Client: Which surface of the target does this minibinder cover? The target is a bacterial Death-on-curing family protein.

Target sequence: MMPLQSYGGEDLYPTIIDKAARLAFGLINNHPFIDGNKRIGTHAMLVFLALNDVELSYGDDELIDVIMSVAAGETNEKALRAWISSH

Starting binder, 91 residues: NEENERILEKLLRFIAEQVIDPIGKAILFGIVLAAFEDPEADLKESLRRAKEFLEKVPEIEEVKKMSPEVRENVIKAAKELIKKIDELLSQ

Structure prediction before any mutation:
């Protein structure tokens, strides 16, 4: 079975991806951490996806670039969600 | 280093056992993993970083958006992690 399929035919996959994007975006940009916002957001997102059997396909440089783009305000939550969905 | 990995595993296991909500669990895992990201860092340095991050948990917007019960569970787990960290730092 593909790990991204909804249980019982429900539409859980889009909800899981949306939650992951919101989590990452919030922790990277809206968190009160002085240092480590990017690292915390990255790890939390990846752990959340792993807890839901979602594995992303990306190169290390690609992940770093998208996270830095979010932190710089160059990528919004919707675009981050699209990035996760396409990987 | 092996000591950092042993302590990291204990903290992660505590989170897995005490936090029910997947978002809350992911947040606390992310904090602890980020604090221990450099395996060559001194254990006390990693613990101090983890404590600093954990103290900010109630200020996280994603935590504030949680239902009161879930939010209380996450904040309580963060406080207990801080207590464990303080005990380790006092050694």
């Amino acid at each position: 079975m593909m790990p991204l399929q909804s249980y019982g035919g429900e539409d859980l996959y889009p909800t899981i991806i949306d939650k992951a994007a919101r989590l990452a975006f919030g922790l990277i940009n809206n968190h009160p951490f002085i240092d480590g916002n990017k690292r915390i957001g990255t790890h939390a997102m990846l752990v959340f996806l792993a807890l839901n059997d979602v594995e992303l396909s990306y190169g290390d440089d690609e992940l770093i670039d998208v996270i830095m783009s979010v932190a710089a305000g160059e990528t919004n939550e919707k675009a981050l969600r699209a990035w996760i969905s396409s990987h | 280093n092996e000591e950092n990995e042993r302590i990291l595993e204990k903290l992660l296991r505590f989170i897995a056992e005490q936090v029910i909500d997947p978002i809350g669990k992911a947040i606390l895992f992310g904090i602890v993993l980020a604090a221990f990201e450099d395996p060559e860092a001194d254990l006390k340095e990693s613990l101090r970083r983890a404590k600093e991050f954990l103290e900010k948990v109630p200020e996280i917007e994603e935590v504030k958006k949680m239902s009161p019960e879930v939010r209380e569970n996450v904040i309580k787990a963060a406080k207990e992690l801080i207590k464990k960290i303080d005990e380790l730092l006092s050694q």

Consultant: It covers a largely hydrophobic helical face, including target L23, L27, I40, H43, V47 and F48, along with R39 and the loop from P32 to G36. Binder helix 2 makes most of the contacts. All structures and binding outcomes here are computed predictions, not measurements.

Client: What happens to the first candidate, L33M with F53K?

Consultant: Binder L33, in helix 2, rests against target H43, and F53, in helix 3, against target F33, G36 and I40. Computed binding goes down sharply, leaving no reliable placement. Either substitution could be responsible, and the starting design remains the parent sequence.

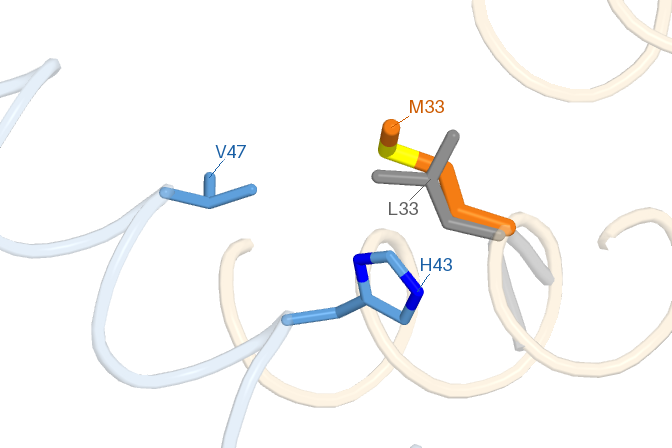
L33M overlaid on the parent pose, with the old side chain gray, the new one orange, and target H43 and V47 blue. Dashes in these pictures mark polar contacts in a single prediction; some don't hold up in repeat predictions, and the text doesn't count them.

Client: And L33I alone?

Consultant: This replaces the same leucine on target H43. The modelled interaction gets stronger, and L33I enters the parent sequence. Isoleucine keeps that contact, while binder A26 gains one with target V47, so the different branching may subtly reseat the helix.

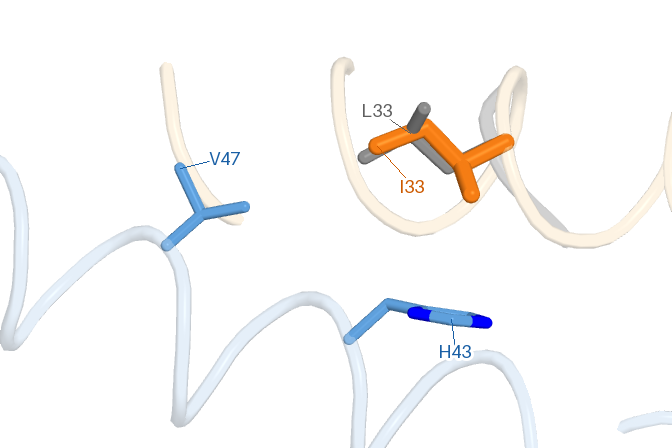
L33I beside target H43 and V47.

Client: What about I31Q with K56A?

Consultant: Binder I31, in helix 2, touches target F33 and I40, and K56, in helix 3, touches target P32 and F33. The pair is predicted to be very harmful, with no dependable complex. Burying a polar amide is a plausible cost, but K56A may contribute.

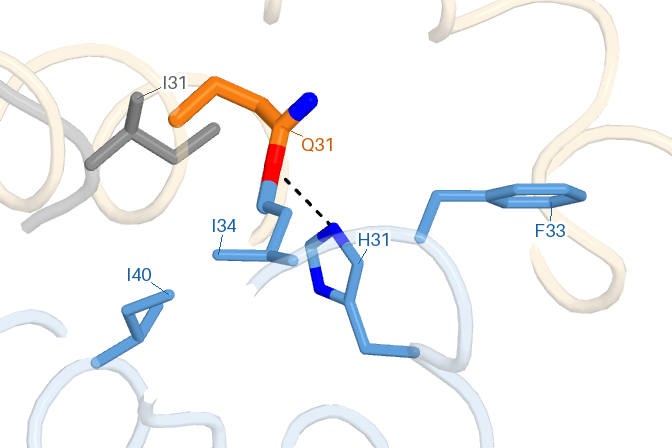
I31Q among target H31, F33, I34 and I40.

Client: What does E62L do?

Consultant: E62, in helix 4, contacts target L23 and G26 and hydrogen-bonds to H31. The modelled interaction gets much weaker, and the binder's position becomes uncertain. Leucine cannot make that bond, which may explain the loss.

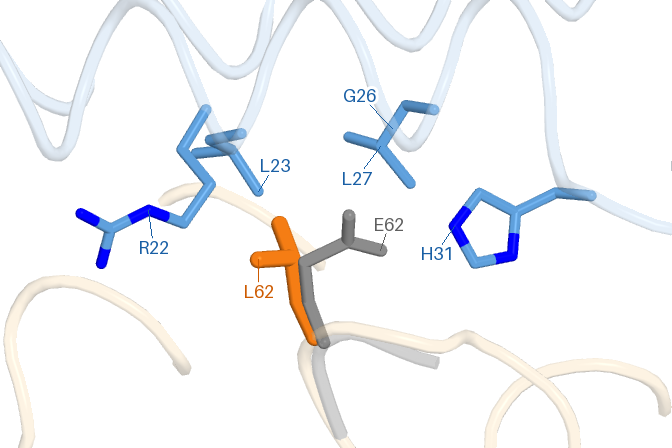
E62L overlaid on the parent pose, near target R22, L23, G26, L27 and H31.

Client: And G30A with F53K?

Consultant: G30, in helix 2, only grazes target I40, H43 and A44, while binder F53 lies against target F33, G36 and I40. The modelled interface improves, and both substitutions carry forward. A30 now nestles against the residues glycine grazed, and K53 keeps target F33 and I40 while forming a salt bridge with D35. Filling a small gap and pairing charges may both help, though neither is isolated. F53K fares badly alongside L33M, so its companions appear to matter.

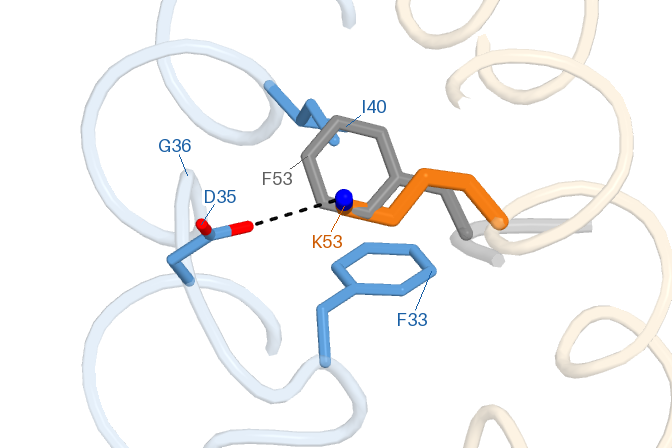
F53K beside target F33, D35, G36 and I40.

Client: How does N4K fare?

Consultant: N4, in helix 1, has no consistent contact with the target. Computed binding falls steeply, with no trustworthy arrangement. The contacts do not explain this.

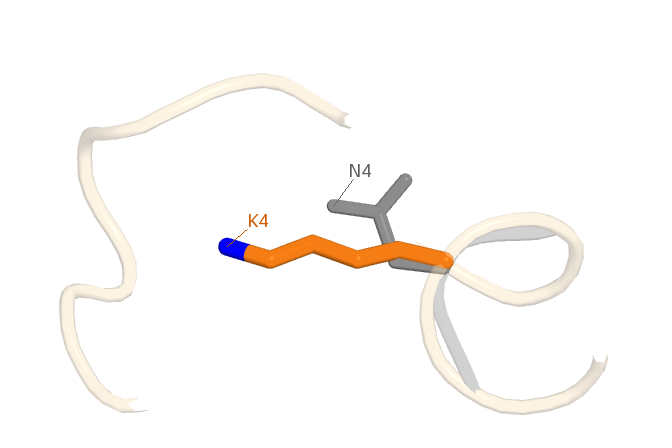
N4K overlaid on the parent pose, with no target residue close enough to draw.

Client: And F29V with I60M?

Consultant: F29, in helix 2, leans on target V47, and the binder's loop residue I60 on target L27, P32 and F33. The modelled interface deteriorates badly, with no clear docking. Valine may be too short, or methionine too flexible.

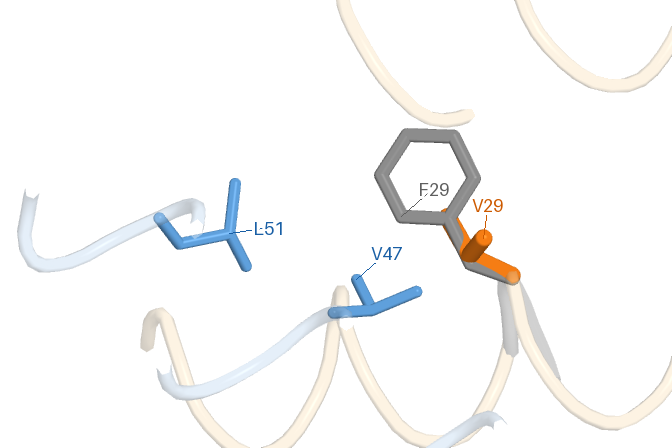
F29V overlaid on the parent pose, near target V47 and L51.

Client: What about K53Y?

Consultant: K53 touches target F33 and I40 and pairs with D35. Computed binding goes up, and Y53 joins the parent sequence. Tyrosine keeps both hydrophobic contacts and hydrogen-bonds to D35, probably combining phenylalanine's ring packing with a polar link like lysine's.

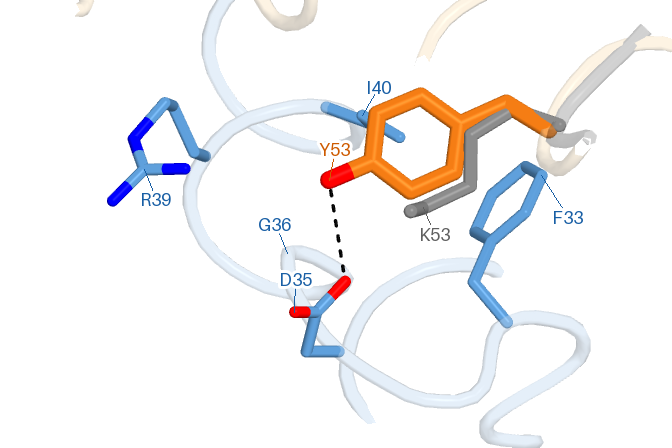
K53Y beside target F33, D35, G36, R39 and I40.

Client: What comes of I27R with E37V?

Consultant: Both sit in helix 2. I27 touches target L23, while E37 forms a salt bridge with target R39 and a hydrogen bond with H43. The modelled interaction gets far weaker, and no placement is convincing. Putting charge on a hydrophobic patch or removing the polar links could each account for it.

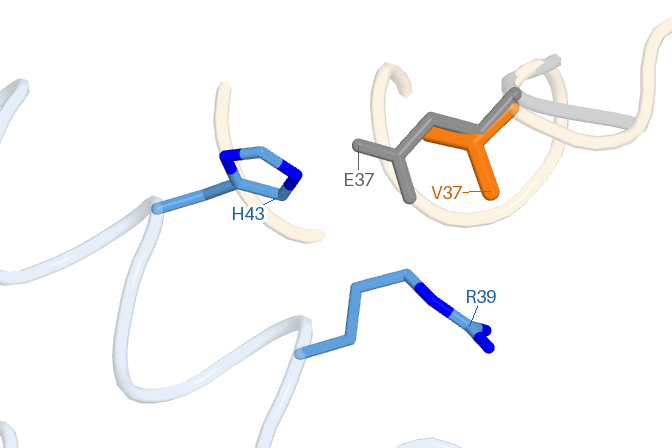
E37V overlaid on the parent pose, near target R39 and H43.

Client: And P22Q?

Consultant: P22, in helix 2, rests on target F48. The substitution is predicted to be harmless, but brings no clear gain and is not kept. Glutamine retains F48 and adds a hydrogen bond to target N52, perhaps too exposed to water to matter.

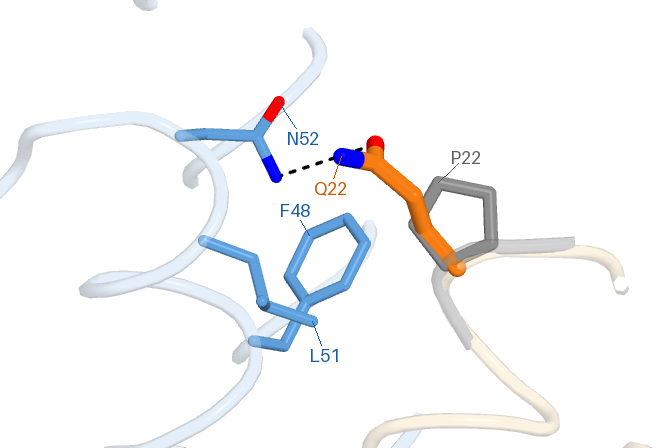
P22Q beside target F48, L51 and N52.

Client: What does I75K do?

Consultant: I75, in helix 5, makes no lasting target contact. Computed binding stays about level, and the parent sequence stands. Lysine makes none either, which probably explains the indifference.

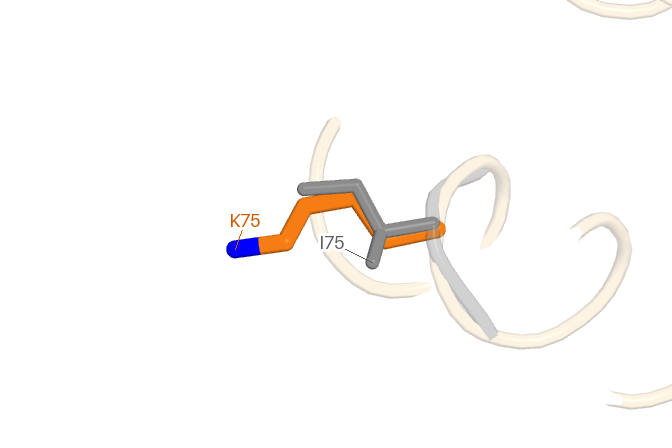
I75K, with no target residue close enough to draw.

Client: How about E52N?

Consultant: E52, in helix 3, just brushes target I34. The modelled interaction is essentially unchanged, so E52 stays. Asparagine has no stable contact, suggesting that the light touch contributes little.

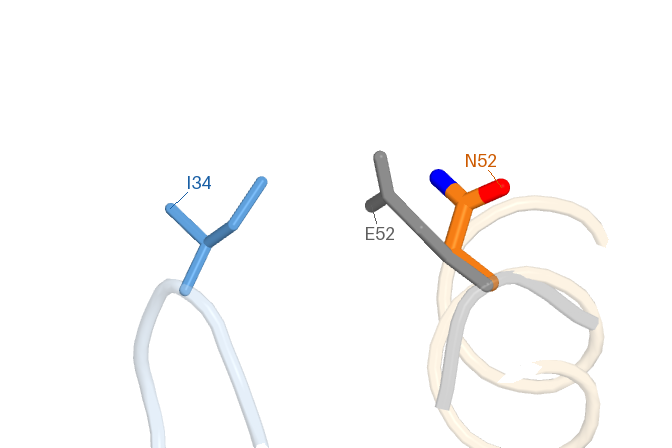
E52N near target I34.

Client: And K56N?

Consultant: K56, also in helix 3, lies against target F33. Computed binding hardly moves, and the substitution is not carried forward. Asparagine keeps F33 and hydrogen-bonds to the backbone of target P32, perhaps only repaying the cost of shedding water.

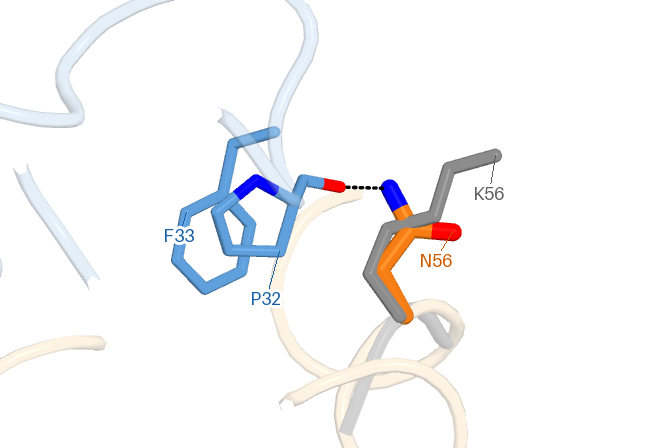
K56N beside target P32 and F33.

Client: What happens with Y53E?

Consultant: Y53 covers target F33 and I40 and bonds to D35. The substitution is predicted to be very harmful, leaving no reliable complex. Unlike phenylalanine, lysine or tyrosine, glutamate brings a negative charge toward D35, so repulsion is a likely cause.

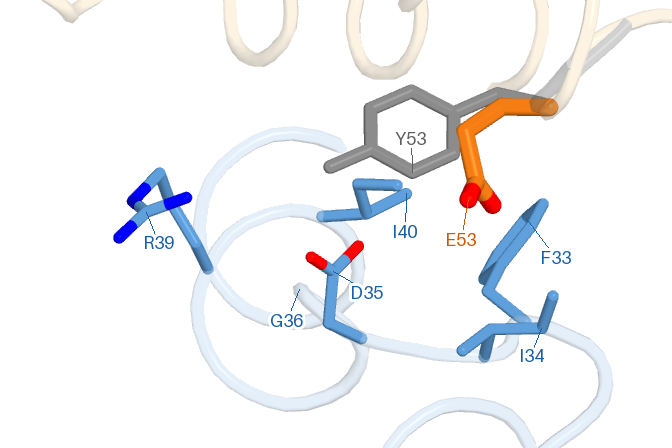
Y53E overlaid on the parent pose, near target F33, I34, D35, G36, R39 and I40.

Client: What about I31M?

Consultant: I31, in helix 2, contacts target F33 and I40. The modelled interface deteriorates greatly. Methionine keeps only I40, while binder A34 loses target I40 and binder I60 loses target F33. Shape seems to matter here, since even another hydrophobic side chain unsettles its neighbours.

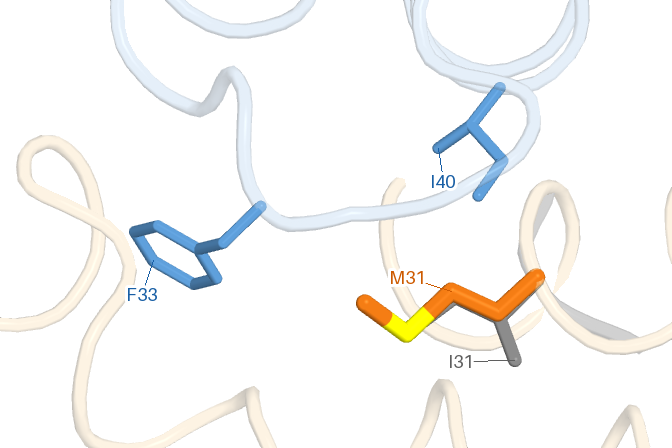
I31M beside target F33 and I40.

Client: And I27L?

Consultant: Binder I27 touches target L23. Computed binding is about the same, and isoleucine stays. The new leucine meets target L27 instead, apparently an even trade of hydrophobic contacts.

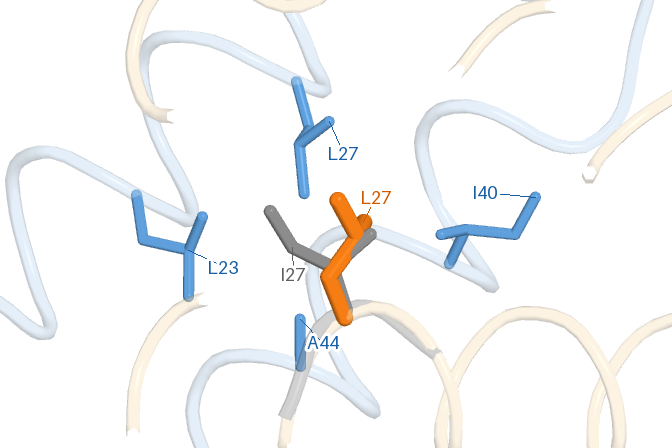
I27L among target L23, L27, I40 and A44.

Client: How does the candidate with A34P and Y53K fare?

Consultant: A34, in helix 2, sits on target I40, and Y53 engages target F33, I40 and D35. The modelled interaction gets much weaker. The binder docks differently, with P34 on target F48 and K53 lacking any regular contact. Lysine is accommodated in an earlier parent sequence that differs only at position 34, so proline probably distorts the helix.

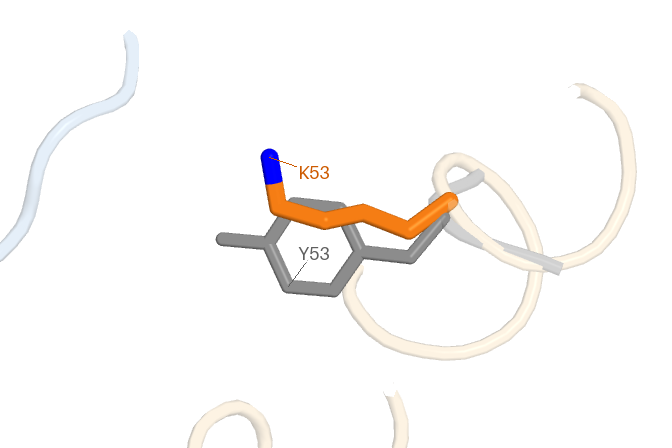
Y53K with the old binder overlaid on the new pose and no target residue close enough to draw.

Client: Which design is best overall?

Consultant: The one carrying G30A, L33I and F53Y. Its computed binding is far stronger than the starting design's, and its interface is confidently predicted.

Final binder: NEENERILEKLLRFIAEQVIDPIGKAILFAIVIAAFEDPEADLKESLRRAKEYLEKVPEIEEVKKMSPEVRENVIKAAKELIKKIDELLSQ

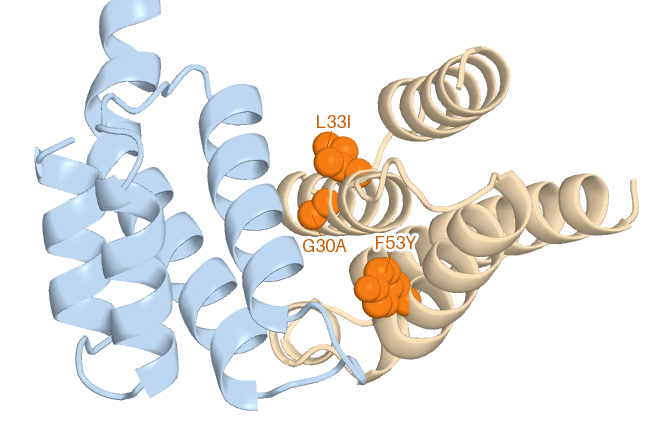
The final complex, with the target pale blue, the binder pale orange and side chains that differ from the start as orange spheres.

Client: So what does this target want from a binder?

Consultant: The predictions favor a closely fitted hydrophobic helix. Small alanines at binder positions 26, 30 and 34 lie along the target helix from I40 to F48, isoleucine at 31 spans target F33 and I40, and isoleucine at 33 meets target H43. Binder I23, I27, F29 and I60 extend the nonpolar surface.

Around that core, they favor tyrosine at 53, which both packs and bonds to target D35, and keeping the glutamates at 37, opposite target R39, and at 62. Extra hydrogen bonds from binder positions 22 and 56 bring no clear predicted gain. The predictions argue against negative charge at 53, methionine at 31, leucine at 62, proline at 34 and, for reasons the contacts leave open, lysine at 4.